The target is a DUF4265 domain-containing protein from Betaproteobacteria.

Target sequence: MQNRTPISIADLEVALEWSSSGQPYESQAFIDRTTGELHLQSMHGELGELLPPDLEDSSQYIAMPHKNDLDLGRQLVFDFADSESPHMADEVRRIFREKGAYGRFKVLLERTGELQKWYEFENAATQKALLQWAEDNGFQVEGGNAN

Starting binder sequence: SLLEAERKSDKAYENLVDAYEQIKYRMDIEGAEPTEESIEKFKKALEEFKEAFEEFKKVGLPKQIYIVSKFAEVIILEAELFLKKIE

The two are predicted to dock like this:
């Protein structure tokens, strides 16, 4: 039986959102492989002295991936449109041809009454991906035992 | 509404980053002290960000509030440390 580092699903979600809040590698969340503690590094660097000096040591810390690395970006939007709201799939793809697409997508969903349905779909896909990623990387997710 | 609160928070953050980057460009590239106007713009953007975050907490879902609270802690502390350097 392997000792796996405990981590909460809520903290995994914080880490993923932080690492995904800009261009890849502009904001990095690191997780301590031993303790499960989060370290949120910004590109601005003003907090640098408050972070562990050895964050780049991949044997001690793991960098949280970007949502795109877990297929939780625009592809998830297209999956949602195709499976849950196929009548909007073409419009959704047109929206994502241009900058500011997520905002316009959410406005469309609010107008059609499907915004809550999207949040539930996104949450389910995100939790599934995080549980798999965490297990693959030596973590035991607390509160992730759905069955 | 939740969507309005999200847009307000996003805009407030964008304004804060823009104000920060203008000061950094002046200091790092032009080699000059920040102007009093640019410091006041940054302070105003920080206060608006704090206000947007408080408004978001009134309408956000519990999970969203947890995530945004963790983000806001980092963003505000970083901004306040930066202000100490430039005032």

All structures and binding outcomes here are computed, and none has been checked by experiment.

## Round 1: positions 63 and 81

The p.Lys63Gln + p.Leu81Ile variant is predicted to bind the target better than the starting design. Both positions lie in the binder's helix 3. Lys63 forms a salt bridge with target Glu13 and a hydrogen bond with target Asn123, whereas Gln63 only grazes them. Ile81, like the leucine, makes little contact. Elsewhere, binder Leu61 and Leu77 settle against target Tyr119 and Leu50, respectively, and this added hydrophobic packing may outweigh the lost charge pair. The variant becomes the parent sequence.

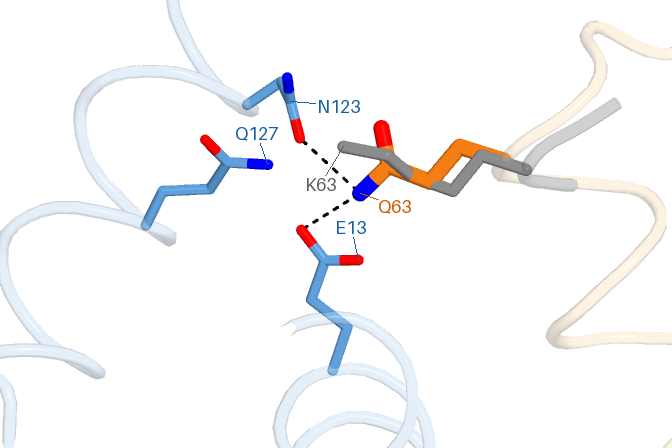
Binder p.Lys63Gln beside target Glu13, Asn123 and Gln127, with the old side chain gray, the new one orange and target residues blue. Only one of the repeated predictions is pictured each time, with dashes for its possible hydrogen bonds; the description keeps to bonds found in a majority of the models.

## Round 2: positions 20 and 78

If p.Tyr20Lys + p.Glu78Tyr is introduced, predicted binding weakens sharply. In helix 1, Lys20 forms a salt bridge with target Glu46 but gives up the tyrosine's contacts with target His44. In helix 3, Glu78 hydrogen-bonds to the target's Ser42 and Glu46 backbone, while Tyr78 simply rests on target Leu47 and Leu50. Together the substitutions remove much of the hydrogen bonding around this target loop, a likely cause of the drop. Neither is kept.

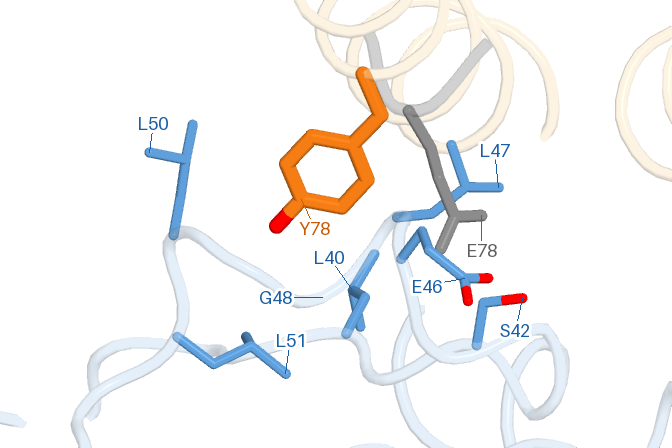
Binder p.Glu78Tyr with target Ser42, Glu46, Leu47 and Leu50.

## Round 3: positions 20 and 71

The prediction for p.Tyr20His + p.Phe71Leu is a probably neutral change. His20, another polar ring, still packs against and hydrogen-bonds to target His44 and Glu46. Leu71, in helix 3, covers target Glu17 and Trp18 as the phenylalanine does. Preserving both roles may explain the similar result, with small gains and losses elsewhere. The parent sequence stays.

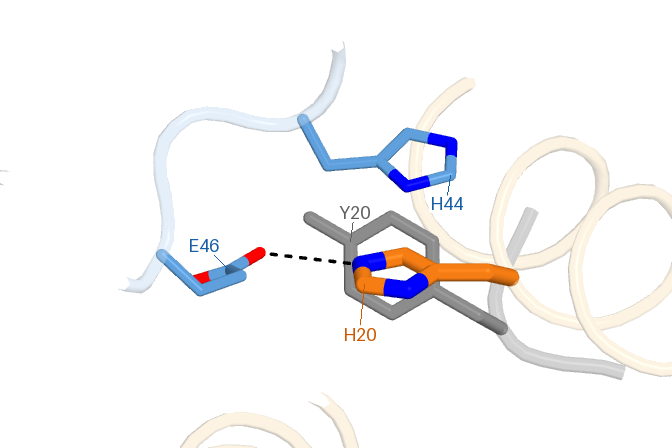
Binder p.Tyr20His with target His44 and Glu46.

## Round 4: positions 42 and 71

When p.Phe42His + p.Phe71Met is introduced, the modelled complex is tighter. Binder position 42, in helix 2, has no lasting contact with the target before or after. Met71 keeps the packing against target Glu17 and Trp18, and binder Ile75 now reaches Trp18 too. Flexible methionine may fit better around the indole ring, but the Ile75 contact also appears in the neutral round 3, and neither substitution is tested alone. Both enter the parent sequence.

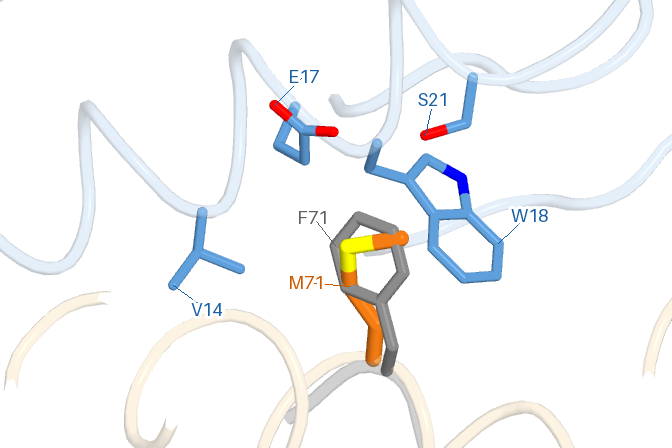
Binder p.Phe71Met with target Val14, Glu17, Trp18 and Ser21.

## Round 5: positions 82 and 85

The p.Phe82Asn + p.Lys85Asn variant is expected to be a worse binder than the parent sequence. Near the end of helix 3, Phe82 lies against target Glu46 and Lys85 pairs with its charge. Asn82 offers a hydrogen bond to that residue's backbone, but the short, neutral Asn85 hardly reaches it. Binder Glu78 also loses its hold on Glu46. The new bond seems a poor exchange, and the pair is dropped.

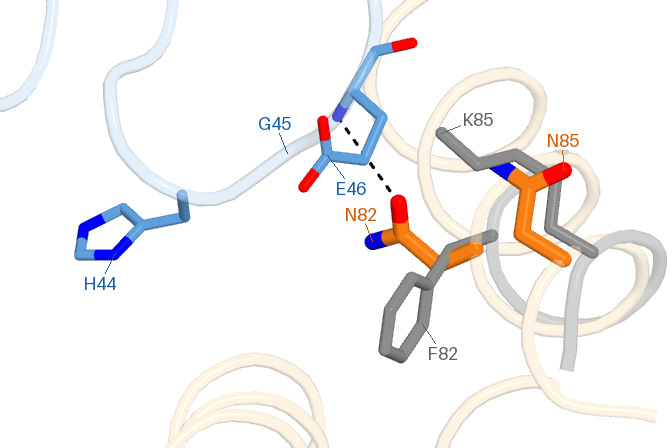
Binder p.Phe82Asn + p.Lys85Asn with target His44, Gly45 and Glu46.

## Round 6: positions 32 and 78

With p.Ala32Leu + p.Glu78Asp, binding is predicted to weaken. Binder loop position 32 makes no sustained target contact in either form. Asp78 keeps the charge and the bond to the target's Glu46 backbone but loses the one to target Ser42, plausibly because it is a carbon shorter. Binder Tyr20 also lets go of Glu46. The parent sequence is unchanged.

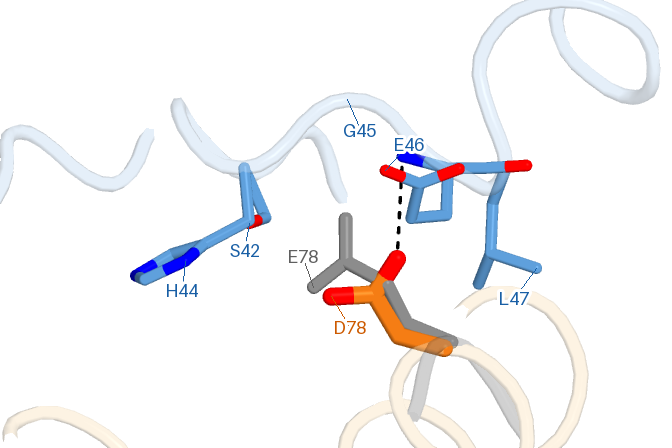
Binder p.Glu78Asp with target Ser42, His44, Glu46 and Leu47.

## Round 7: positions 67 and 78

The computed verdict on p.Ile67Leu + p.Glu78Leu is probably a worse binder. Leu67, in helix 3, meets the same target residues as the isoleucine: Glu13, Val14 and Glu17. Leu78 lies against target Tyr25, Glu46 and Leu47, but its side chain cannot form the glutamate's hydrogen bonds. Binder Tyr66 also loses target Asp11 and Val14. Hydrophobic contact appears not to replace the polar bonds, and the variant is set aside.

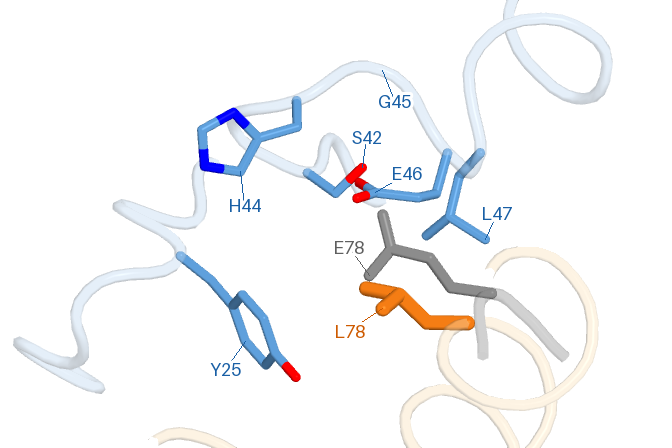
Binder p.Glu78Leu with target Tyr25, Ser42, Glu46 and Leu47.

## Round 8: positions 2 and 71

Introducing p.Leu2Val + p.Met71Ile gives a weaker predicted complex. At the start of helix 1, Leu2 rests on target Tyr119, which the shorter valine scarcely touches. Ile71 retains target Glu17 and Trp18 as partners. The loss at Tyr119 may matter, as may the lower helix propensity of both beta-branched replacements. Neither is carried forward.

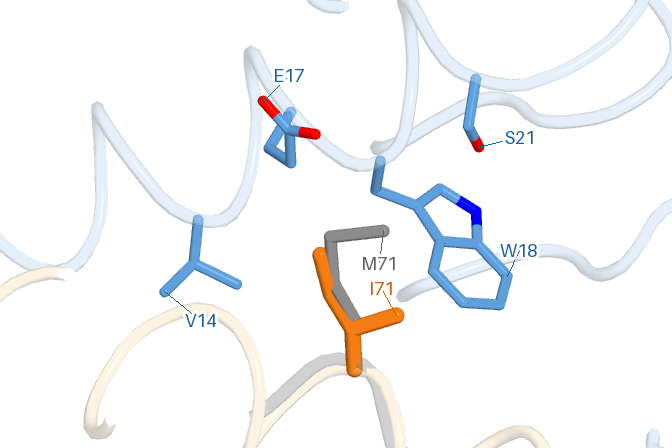
Binder p.Met71Ile with target Val14, Glu17, Trp18 and Ser21.

## Round 9: positions 3 and 74

Against this target, p.Leu3Glu + p.Val74Lys is predicted to be a much worse binder than the parent sequence. Leu3, in helix 1, packs against target Lys106, Val107 and Glu110, and Glu3 loses them all. Lys74, in helix 3, keeps the valine's contacts with target Trp18 and Leu40 and adds a hydrogen bond to the Leu40 backbone. The binder shifts, and its Glu6 loses a salt bridge with target Lys106. Placing charges at two hydrophobic contacts is probably costly. The parent sequence stays.

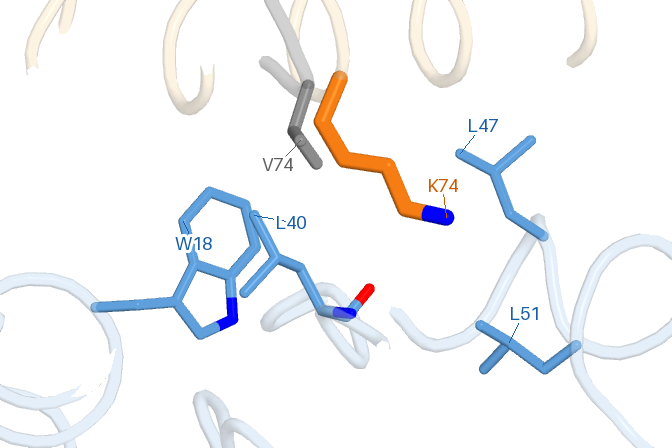
Binder p.Val74Lys with target Trp18, Leu40, Leu47 and Leu51.

## Round 10: positions 6 and 66

If the binder carries p.Glu6Val + p.Tyr66Val, modelled binding falls steeply. Glu6, in helix 1, pairs with target Lys106 and hydrogen-bonds to target Tyr119, while Val6 merely brushes Tyr119. Tyr66, in helix 3, covers target Ala10 and Val14 and hydrogen-bonds to target Asp11, while Val66 holds none of them. Valine seems to lack the reach and polar tip used at both sites. Both substitutions are discarded.

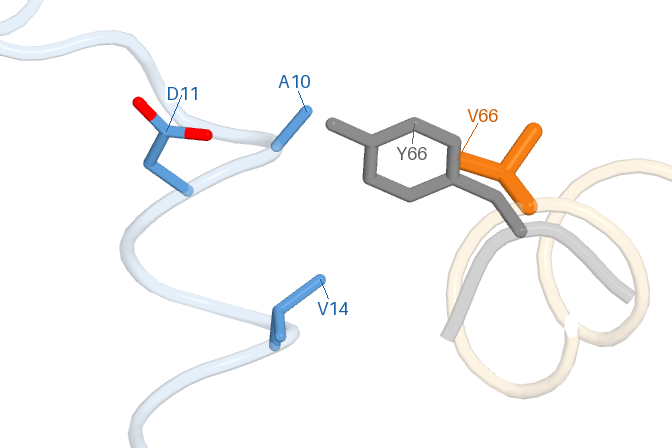
Binder p.Tyr66Val with target Ala10, Asp11 and Val14.

## Round 11: positions 61 and 78

For p.Leu61Ile + p.Glu78Asn, the prediction is probably a worse binder. In the loop before helix 3, Ile61 loses the leucine's packing against target Tyr119, suggesting that shape matters even between isomers. Asn78 touches target Leu47 but makes neither the Ser42 nor the Glu46 hydrogen bond, so polarity alone appears insufficient. The parent sequence is retained.

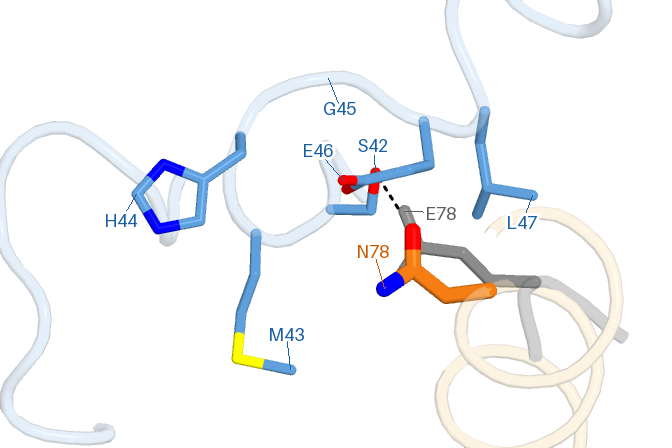
Binder p.Glu78Asn with target Ser42, His44, Glu46 and Leu47.

## Round 12: positions 61 and 66

When p.Leu61Gln + p.Tyr66Leu is introduced, the computed complex is weaker. Gln61 trades packing on target Tyr119 for a hydrogen bond with target Gln116. Leu66 only skims target Ala10, losing Val14 and the bond to Asp11. As in round 10, an aliphatic side chain seems unable to stand in for the tyrosine's ring and hydroxyl. The pair is not kept.

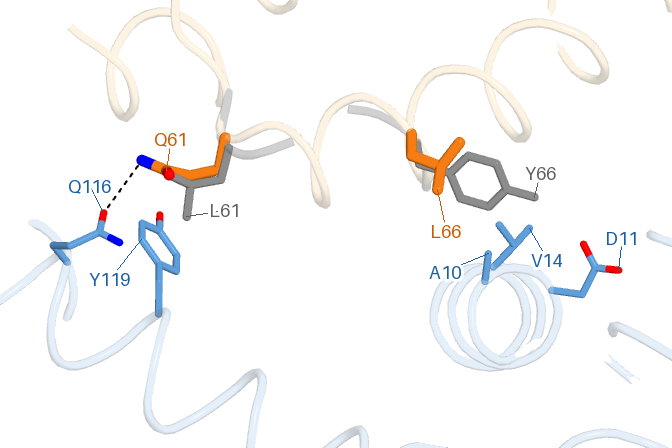
Binder p.Leu61Gln + p.Tyr66Leu with target Ala10, Asp11, Val14, Gln116 and Tyr119.

## Round 13: positions 71 and 78

The p.Met71Phe + p.Glu78Val variant is expected to bind far worse than the parent sequence. Phe71 keeps target Glu17 and Trp18 and also reaches target Glu26. Val78 nestles among target Tyr25, Ser42, Glu46 and Leu47 without hydrogen bonding, and binder Phe82 and Lys85 both lose Glu46. The loosened grip on this target loop is a likely cause. The parent sequence stays.

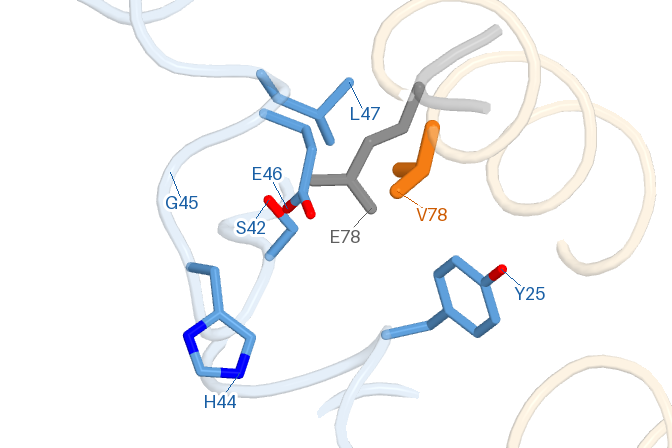
Binder p.Glu78Val with target Tyr25, Ser42, Glu46 and Leu47.

## Round 14: positions 74 and 81

If p.Val74Arg + p.Ile81Leu is introduced, predicted binding weakens. Arg74 touches target Trp18, Leu40 and Leu47 and bonds to the Leu40 backbone, while Leu81 gains packing on Leu47. However, binder Tyr20 and Glu78 lose contacts with target Glu46, and binder Tyr66 loses its bond to target Asp11. As with lysine, a long charged side chain in this hydrophobic patch may unsettle the surrounding interface. Neither substitution is kept.

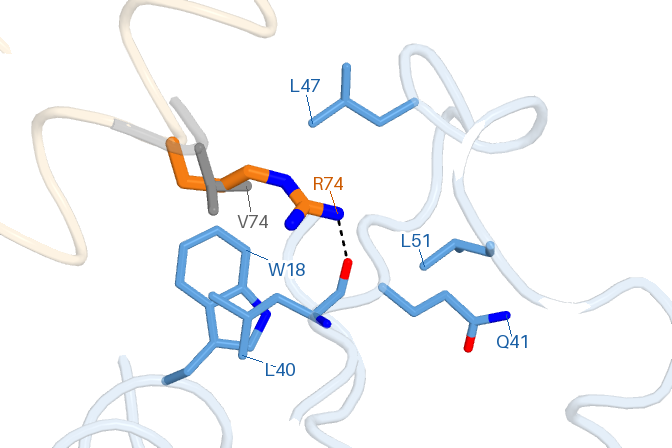
Binder p.Val74Arg with target Trp18, Leu40, Gln41 and Leu47.

## Round 15: positions 67 and 71

By prediction, p.Ile67Val + p.Met71Phe is probably a worse binder. Val67 still meets target Glu13, Val14 and Glu17, and Phe71 still meets target Glu17 and Trp18. Binder Ile75 loses Trp18, reversing the gain of round 4. This fits a preference for methionine over phenylalanine, though the smaller valine could also contribute. The parent sequence is unchanged.

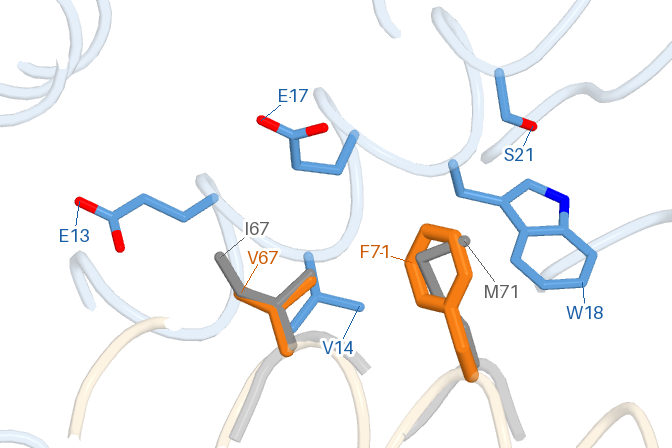
Binder p.Ile67Val + p.Met71Phe with target Glu13, Val14, Glu17 and Trp18.

## Round 16: positions 2 and 77

With p.Leu2Val + p.Leu77Trp, the modelled complex is weaker. Val2 again falls short of packing on target Tyr119. In helix 3, Leu77 spans target Leu47 and Leu50, whereas Trp77 keeps only Leu50, although binder Ile81 picks up Leu47. The bulky ring may fit poorly, but Val2 also features in the weaker round 8 variant and could account for the loss. Both are dropped.

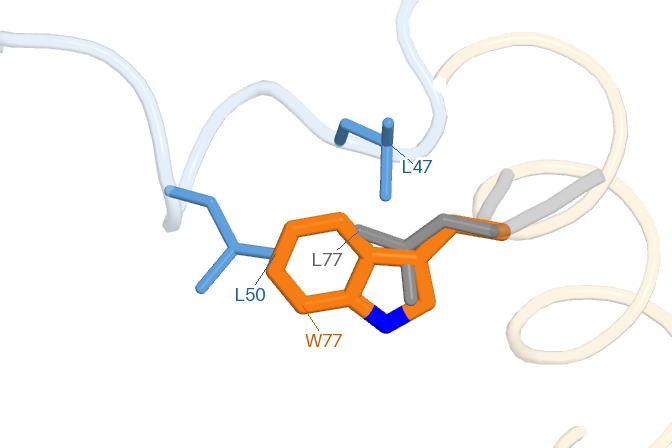
Binder p.Leu77Trp with target Leu47 and Leu50.

## Round 17: positions 71 and 77

The p.Met71Val + p.Leu77Arg variant is predicted to bind much worse than the parent sequence. Val71 maintains contact with target Glu17 and Trp18. Arg77 leaves target Leu47 and hardly meets Leu50, and binder Tyr66 loses its bond to target Asp11. A charged group is probably a poor partner for two leucines, though the shorter side chain at 71 may share responsibility. The variant is not adopted.

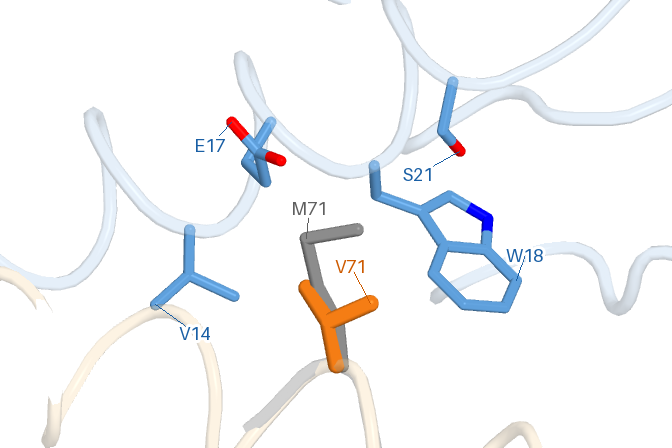
Binder p.Met71Val with target Val14, Glu17, Trp18 and Ser21.

## The final design and what the predictions favor

The best design is the round 4 variant, p.Phe42His + p.Lys63Gln + p.Phe71Met + p.Leu81Ile. It is predicted to bind far better than the starting design, with a confidently modelled interface.

Final binder sequence: SLLEAERKSDKAYENLVDAYEQIKYRMDIEGAEPTEESIEKHKKALEEFKEAFEEFKKVGLPQQIYIVSKMAEVIILEAEIFLKKIE

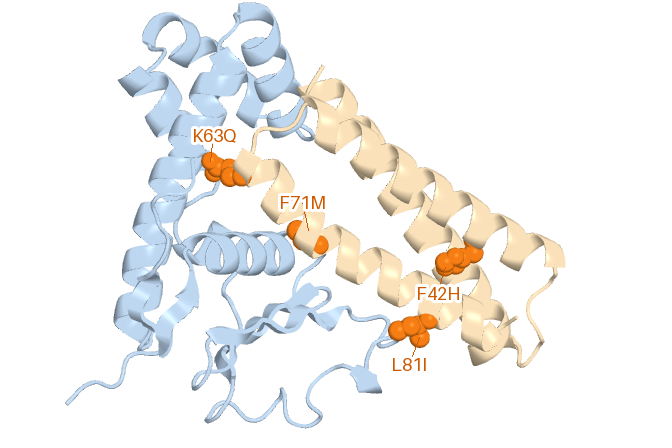
The final complex, with the target pale blue, the binder pale orange and side chains that differ from the start as orange spheres.

Because substitutions come in pairs, preferences at single positions are inferences. The predictions favor a hydrophobic face on binder helix 3: Ile67 against target Val14, Met71 and Ile75 against target Trp18, compact Val74 against target Trp18 and Leu40, and Leu77 across target Leu47 and Leu50. Binder Leu2 and Leu61 cover target Tyr119, and binder Leu3 lies against target Val107.

Around this packing, they favor polar side chains with enough reach. The best supported is binder Glu78, bonded to the target's Ser42 and Glu46 backbone, since every variant replacing it fares worse. Binder Tyr20, Phe82 and Lys85 surround target Glu46, and histidine appears tolerated at 20. Binder Tyr66 bonds to target Asp11, and binder Glu6 to target Lys106 and Tyr119. Neutral Gln63 suffices, bonding to target Asn123 in the final model.

The predictions argue against charges at binder positions 3, 74 and 77, shorter or aliphatic replacements for the hydrogen-bonding residues at 6, 66 and 78, and beta-branched residues at 2, 61 and 71.